Researcher: The target is the alpha chain of protocatechuate 3,4-dioxygenase from Gammaproteobacteria. Its sequence is: MILRDALIESWQADAAGLYPSPNERRGKADPNVTGWARILADFDTGDWVLKTIKPGAVTLPQGGVMAPHIALWIVARGINIGLQTRIYFEDEAEANADCPVLARIEHKPRVQTLLAKKESAGQYRFNIVLQGDDETVFFDM

The starting design, a 67-residue minibinder, is: QDFIDEILEYGIAFFAPIAIHKLKRKYGRKFRPEFEELERIEDAREYTEFADELLEKILAEYLRERQ

The predicted pose of the binder on its target:
């Protein structure tokens, strides 16, 4: 399935794992990090680019630590409702193994669909796949 | 409802800009002007602040509904 006119919104913590939100109670996030972005994918190629910093792991109030991740919300022509997923990072294997959100994924091999592949220092690739054996994991709405 | 309980447990900051989209189905009519304004905001700081405020209003309404 080809995404037409895809809109992607992203949300992330700063490098220390603090959200740049007025409601962040755990500490004050880096004032140079905004955390939110809205991206239009290229209509012809479906390519999109997020220029940001790598988020830190996020400590949960009830205990546990979410591995470094970027939350995504995706809408496009041809999908009836928005899709929610997360970018995790393949080079954070130890943190990913302890992440309570990834632990909820019933089919463990599918965790790999959420791992951005490191191509070089500061550069990751993440593909959103809507159908097939490599379909990206989407979380319930 | 279960999602709103997660917001209350973990905090608005963890979810706010994304959570608003999940809540639009139930609260979009009641907060229609607010959701429409949010969609027009392009600045990241303004978006985040507006989304946090809207989420606070929705949470207050949720708690009032449970009386």

What does the site look like?

Modeller: Target strands present the aromatic rings of W11, W36 and W73 beside charged E9 and R38. A largely polar target loop, Y19 to E24, borders them, and L60, M66 and M141 offer further nonpolar surface. The binder meets this site with three helices and their connecting loops. All structures and outcomes here come from computation, not measurement.

Researcher: If D52→S in binder helix 3 is the only edit, does binding stay the same?

Modeller: Yes, it is predicted to stay about the same. Aspartate hydrogen-bonds to target S21 and N23. The shorter serine keeps the N23 bond and still rests against target P22, so the S21 bond seems dispensable. The starting design stays.

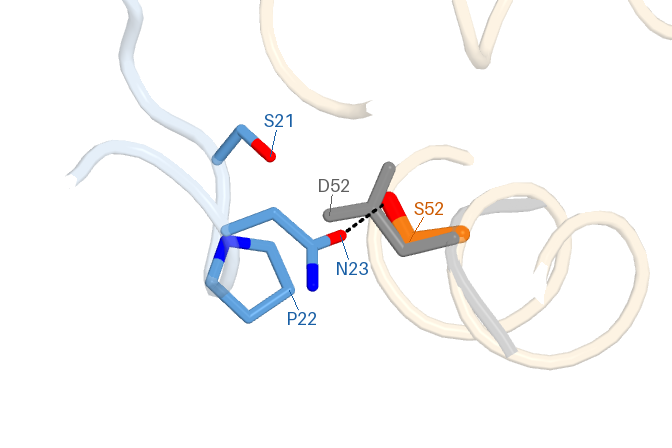
D52→S near target S21, P22 and N23, with the old side chain gray, the new one orange and target residues blue. These views use one predicted model apiece and draw its polar contacts as dashes; only those that persist from model to model count as bonds in the text.

Researcher: What's the verdict on E6→Q/F15→M/Y47→L?

Modeller: Unfavourable, with far weaker predicted binding. In helix 1, neutral glutamine gives up the salt bridge to target R104. In helix 3, leucine still meets target W36 but lacks tyrosine's hydrogen bond to target E9. The loop methionine reaches target M141, apparently too little compensation, though the effects can't be separated.

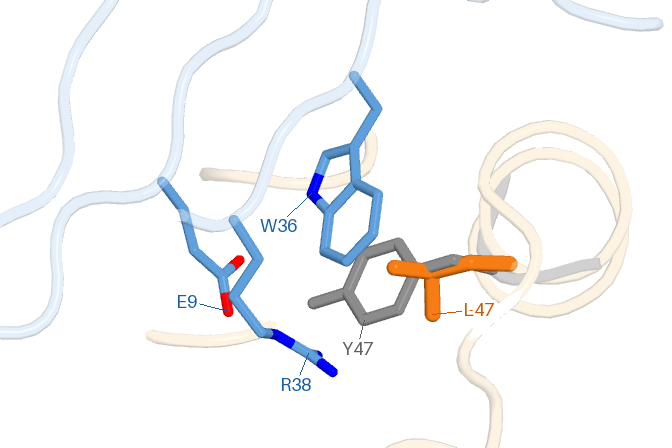
Y47→L near target E9, W36 and R38.

Researcher: Is F14→M/P17→W/H21→I enhancing, neutral or detrimental for affinity?

Modeller: Strongly detrimental, by prediction. Originally, F14 in the binder's first loop lies against target Y19, L60 and M66, while in helix 2, P17 meets target W11 and W36, and H21 hydrogen-bonds to target E9. The variant can't be placed reliably, so its contacts are unknown. Tryptophan may simply be too large for proline's place.

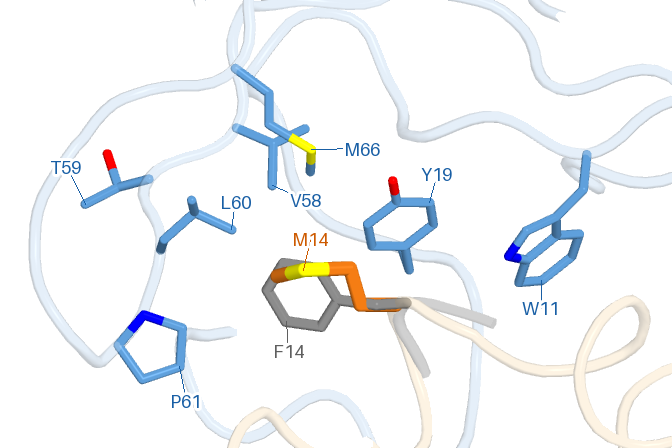
F14→M near target Y19, V58, L60 and M66.

Researcher: Would binding hold steady with I12→M/H21→F/E56→K?

Modeller: No, it is expected to decrease. The loop methionine touches target N23 as isoleucine does. Phenylalanine keeps histidine's contact with target E9 and W73 but cannot hydrogen-bond to the carboxylate, and lysine in helix 3 loses glutamate's bond to target N23. Either missing bond could account for the decline.

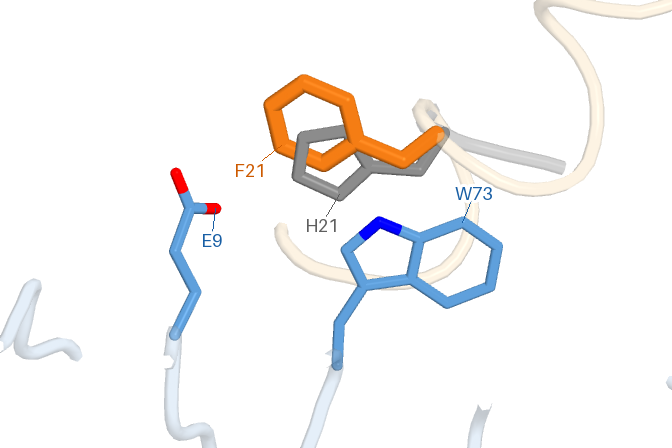
H21→F beside target E9 and W73.

Researcher: How does I12→D/R25→L/E56→N fare?

Modeller: Neutral: predicted binding is essentially unchanged. Aspartate only grazes target N23, where isoleucine makes fuller contact, and leucine in helix 2 drops arginine's faint touch on target I81. Asparagine preserves the hydrogen bond to target N23, suggesting that position 56 needs no negative charge. The start remains the best design so far.

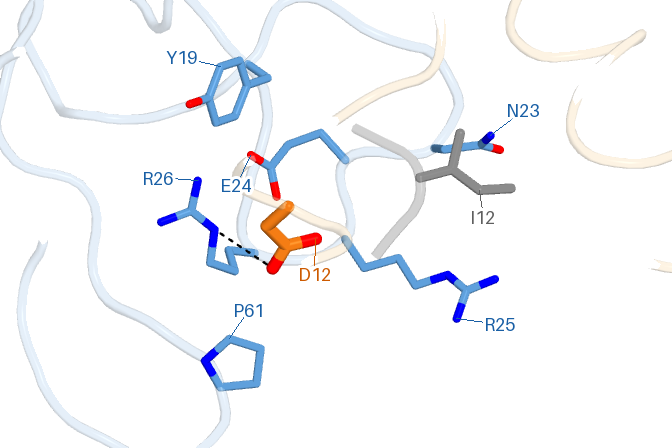
I12→D near target N23, E24 and R25, with the old binder laid onto the new pose.

Researcher: How would you classify K22→V/T48→V/D52→S?

Modeller: Enhancing, in the prediction, and this becomes the best design so far. In helix 2, valine trades lysine's hydrogen bonds for packing against target Q84, keeping target M141. In helix 3, valine replaces threonine's hydroxyl with a methyl and adds target W36 to its contacts with W11 and S21. Serine behaves as before and is neutral alone, so the gain probably comes from nonpolar packing by one or both valines.

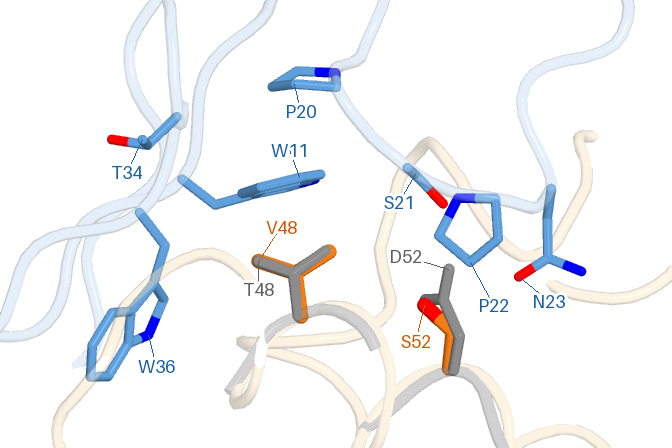
T48→V/D52→S near target W11, S21, N23 and W36.

Researcher: If F15→Y is the only difference from that design, does binding remain the same?

Modeller: Yes, modelled binding is about level, so the edit isn't kept. Phenylalanine in this loop only brushes target W11. Tyrosine does likewise and just reaches target R86, without a hydrogen bond for its hydroxyl.

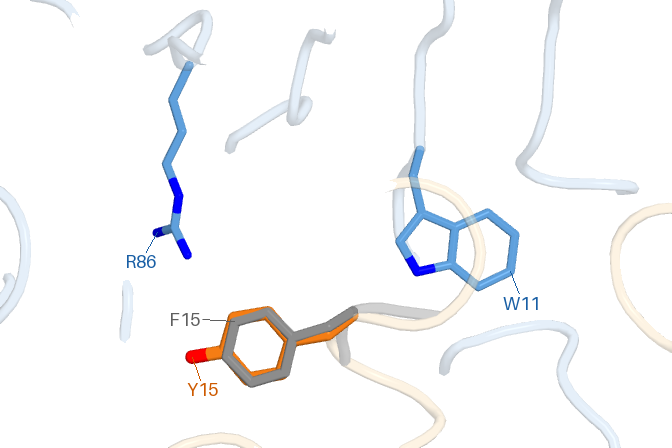
F15→Y beside target W11 and R86.

Researcher: What's the verdict on E6→I/E9→P/F14→L?

Modeller: Unfavourable, with weaker computed binding. Isoleucine loses the salt bridge to target R104, while proline in helix 1 retains the backbone bond to target Q62. Leucine keeps target Y19 and M66 and gains a backbone bond to W11, but leaves R26, V58 and L60. Both replacements of binder E6 accompany a decline, which implicates the salt bridge without isolating it.

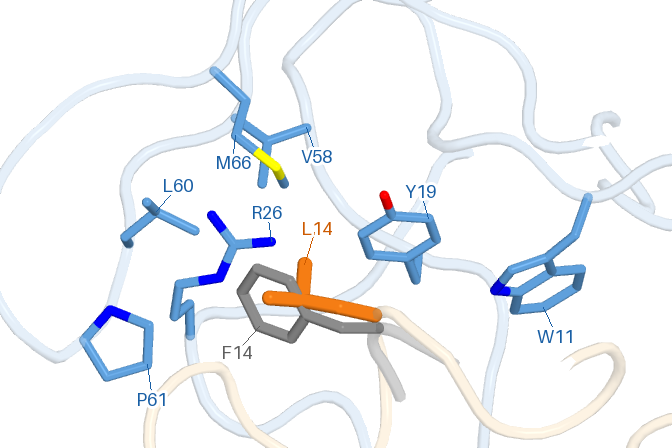
F14→L near target W11, Y19, L60 and M66.

Researcher: Which way does F14→H/I20→L/V48→T move affinity, if at all?

Modeller: The predicted effect is detrimental. Histidine keeps phenylalanine's contacts except target R26, and threonine keeps target W11 and W36 but loses S21. Position 20 in helix 2 has no lasting target contact either way. Putting more polar side chains against largely nonpolar surfaces may be the cost.

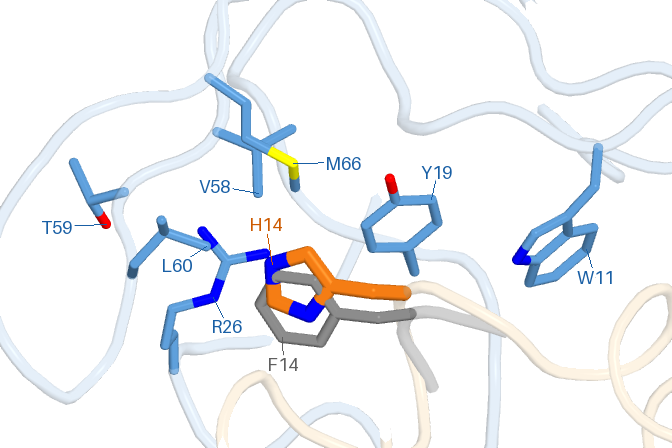
F14→H near target Y19, R26, L60 and M66.

Researcher: Would D2→S/F14→P/E42→T leave binding as it is?

Modeller: No, it is predicted to increase, and all three edits are carried forward. Proline retains only target Y19 and M66. Position 2 in helix 1 stays off the target, and loop position 42 still skims target W36, so direct contacts don't explain the gain. Proline may stiffen the loop and adjust the fit: binder F3 now meets target Q84, binder R25 meets target I81, and binder Y47 hydrogen-bonds to target R38.

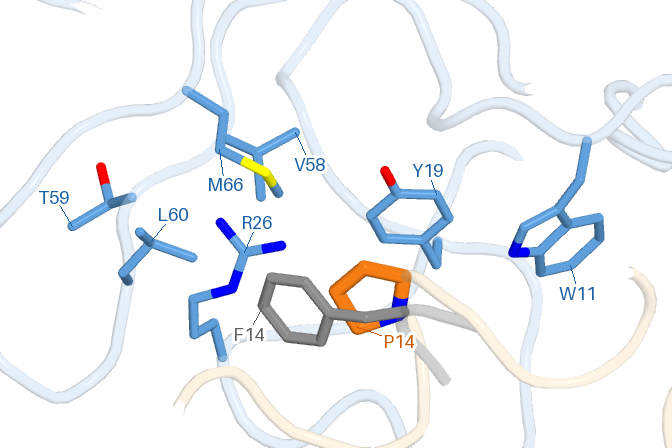
F14→P near target Y19, V58, L60 and M66.

Researcher: How does E9→S/A16→W/E49→W turn out?

Modeller: Unfavourable, with much weaker binding expected. Serine loses a faint contact with target R104, and position 49 in helix 3 still meets target P22. At position 16 in helix 2, tryptophan presses on target W11 and W36, where alanine hardly reaches W11. Binder I18 loses target E9 and W11, so the added bulk may displace existing packing.

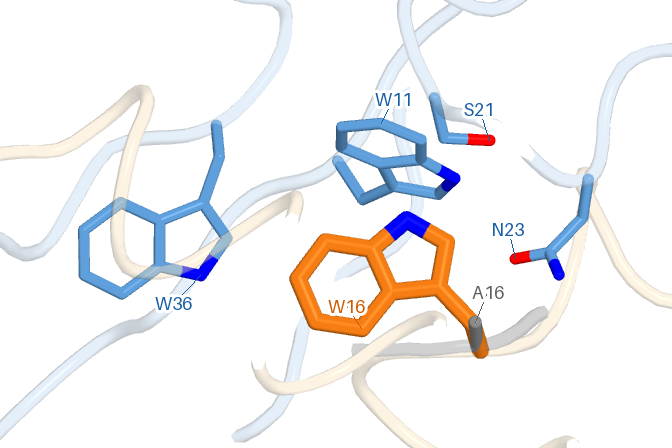
A16→W near target W11, S21, N23 and W36.

Researcher: Is P14→D/I18→F/V22→E enhancing, neutral or detrimental?

Modeller: Strongly detrimental to predicted affinity. Aspartate gains a salt bridge to target R26 but leaves M66. Phenylalanine in helix 2 keeps most of isoleucine's neighbours, exchanging target Q84 for S10, and glutamate loses valine's contacts with target W73 and Q84. Extra charge and bulk plausibly disturb a close nonpolar fit.

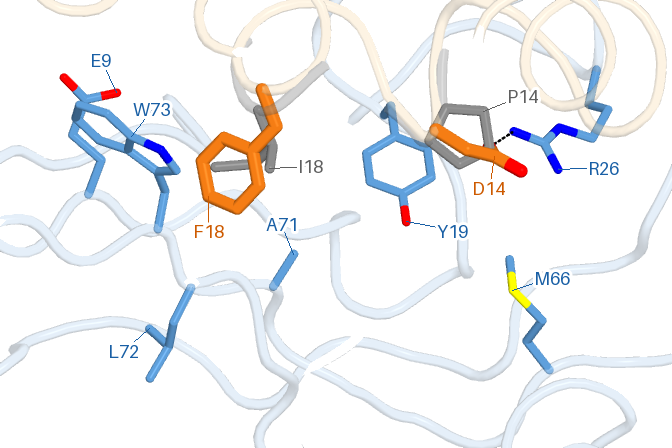
I18→F/P14→D near target Y19, R26, M66 and W73.

Researcher: With V22→K alone, does binding remain the same?

Modeller: No, computed binding decreases. Lysine hydrogen-bonds to the backbone of target F139 and D140 but gives up valine's packing against target W73, Q84 and M141. This trial isolates position 22, and suggests that covering that patch is worth more than hydrogen bonds from a flexible, charged side chain.

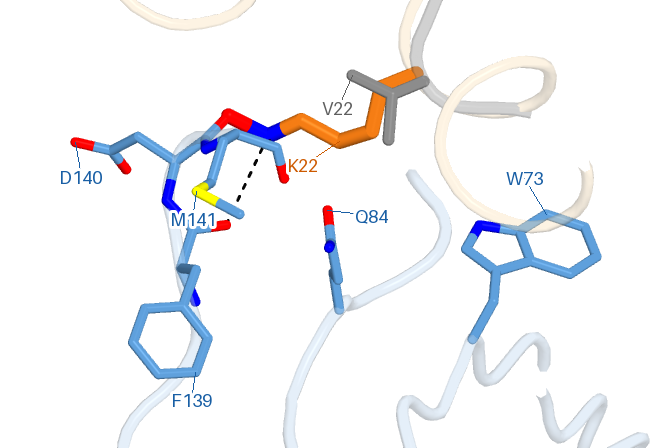
V22→K near target W73, Q84, F139, D140 and M141.

Researcher: What's the verdict on A13→T/P14→Y/Y47→I?

Modeller: Unfavourable: modelled binding falls sharply. In the loop, threonine adds bonds to the backbone of target N23 and E24, and tyrosine reaches beyond proline to target V58, L60 and P61. Isoleucine, however, keeps only target W36, losing the packing and hydrogen bond with R38. Losing binder Y47 or the proline's rigidity may outweigh the added contacts.

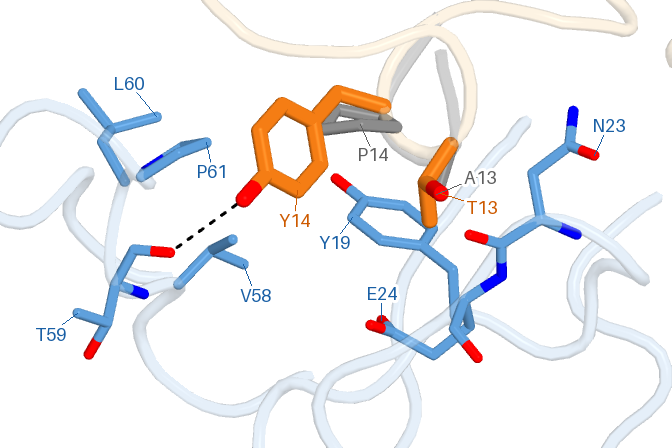
P14→Y/A13→T near target Y19, N23, E24, T59 and L60.

Researcher: How would you classify F15→Y now that the best design so far has P14?

Modeller: Enhancing, by prediction, and it is kept. Tyrosine adds glancing contacts with target M66 and V101 to those with W11 and R86, and binder Y10 gains packing against target R104. Such light contacts explain little. Since the same edit is neutral in the earlier design, its value seems to depend on context, perhaps the neighbouring proline.

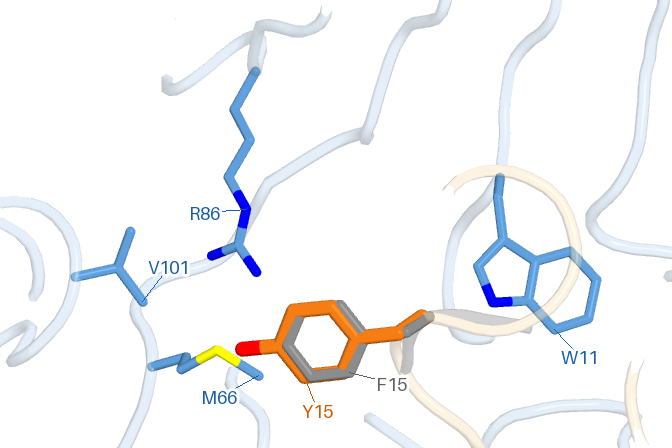
F15→Y near target W11, M66, R86 and V101.

Researcher: Would binding be unchanged by I12→L/P17→Q/R45→L?

Modeller: No, it is expected to drop steeply. Beforehand, binder I12 touches target N23, P17 sits against target W11 and W36, and R45 in helix 3 bonds to the backbone of target P31. The variant has no dependable pose. That also happens in the other trial replacing P17, making the proline's loss a suspect.

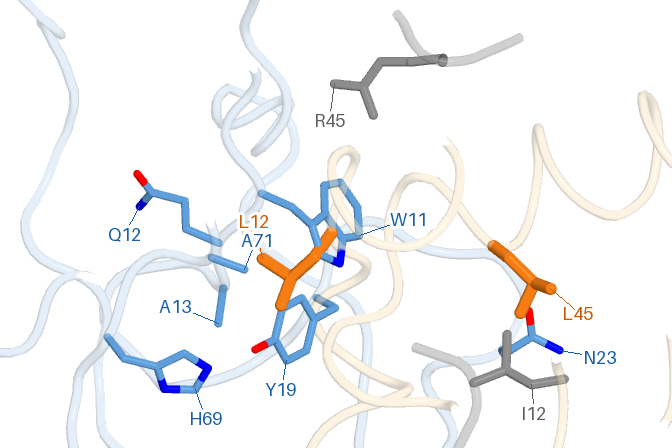
I12→L/R45→L near target W11, Y19 and N23, with the variant laid onto the earlier design's pose.

Researcher: How does Y10→E/I12→F/Y15→L fare?

Modeller: Unfavourably, with far weaker predicted binding. In helix 1, tyrosine lies against target L60, P100 and R104 and hydrogen-bonds to R104, whereas glutamate meets only Q62. Position 12 moves from target N23 to the patch around L60, leucine lands on target Y19, and binder A13 loses its backbone bond to target W11. The loop appears to shift out of place.

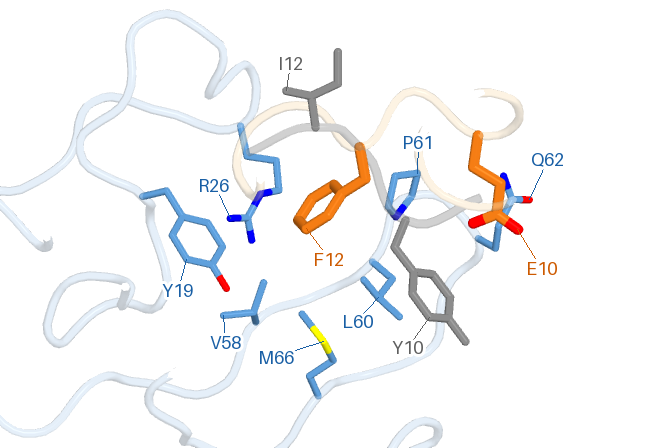
I12→F/Y10→E near target Y19, V58, L60, P61 and Q62.

Researcher: Which design is best overall?

Modeller: The one carrying D2→S/F14→P/F15→Y/K22→V/E42→T/T48→V/D52→S, predicted to bind far better than the start. Its sequence is: QSFIDEILEYGIAPYAPIAIHVLKRKYGRKFRPEFEELERITDAREYVEFASELLEKILAEYLRERQ

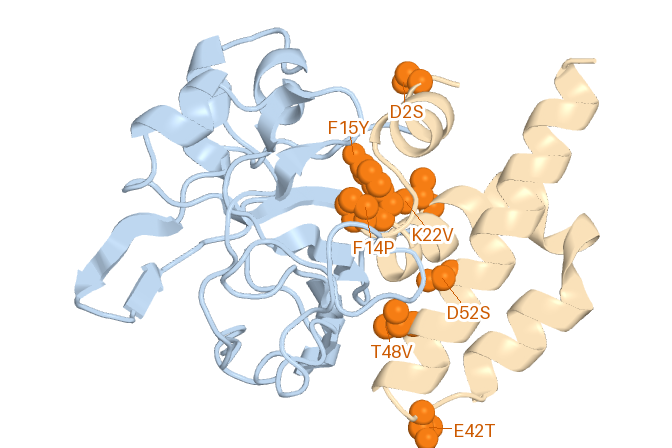
The final complex, with the target pale blue, the binder pale orange and side chains that differ from the start as orange spheres.

Researcher: So what does this target want from a binder?

Modeller: The predictions favour compact nonpolar side chains over the target's tryptophans: binder P17 and V48 on W11 and W36, and binder I18 and V22 around W73. In the binder's first loop, they favour a small A13, whose backbone bonds to target W11, followed by proline and tyrosine. Of these, only V22 and Y15 show a benefit in single-edit trials.

Around that core, they favour keeping polar partners: binder E6, E9 and Y10 with target R104, binder H21 with target E9, binder Y47 with target R38, and hydrogen-bonding side chains at 52 and 56 with target N23. They disfavour charge at binder position 22 and, judging from combined edits, large rings at 16 to 18 or aliphatic replacements for Y47. Extra contacts alone are a poor guide, since several variants add them and still lose predicted affinity.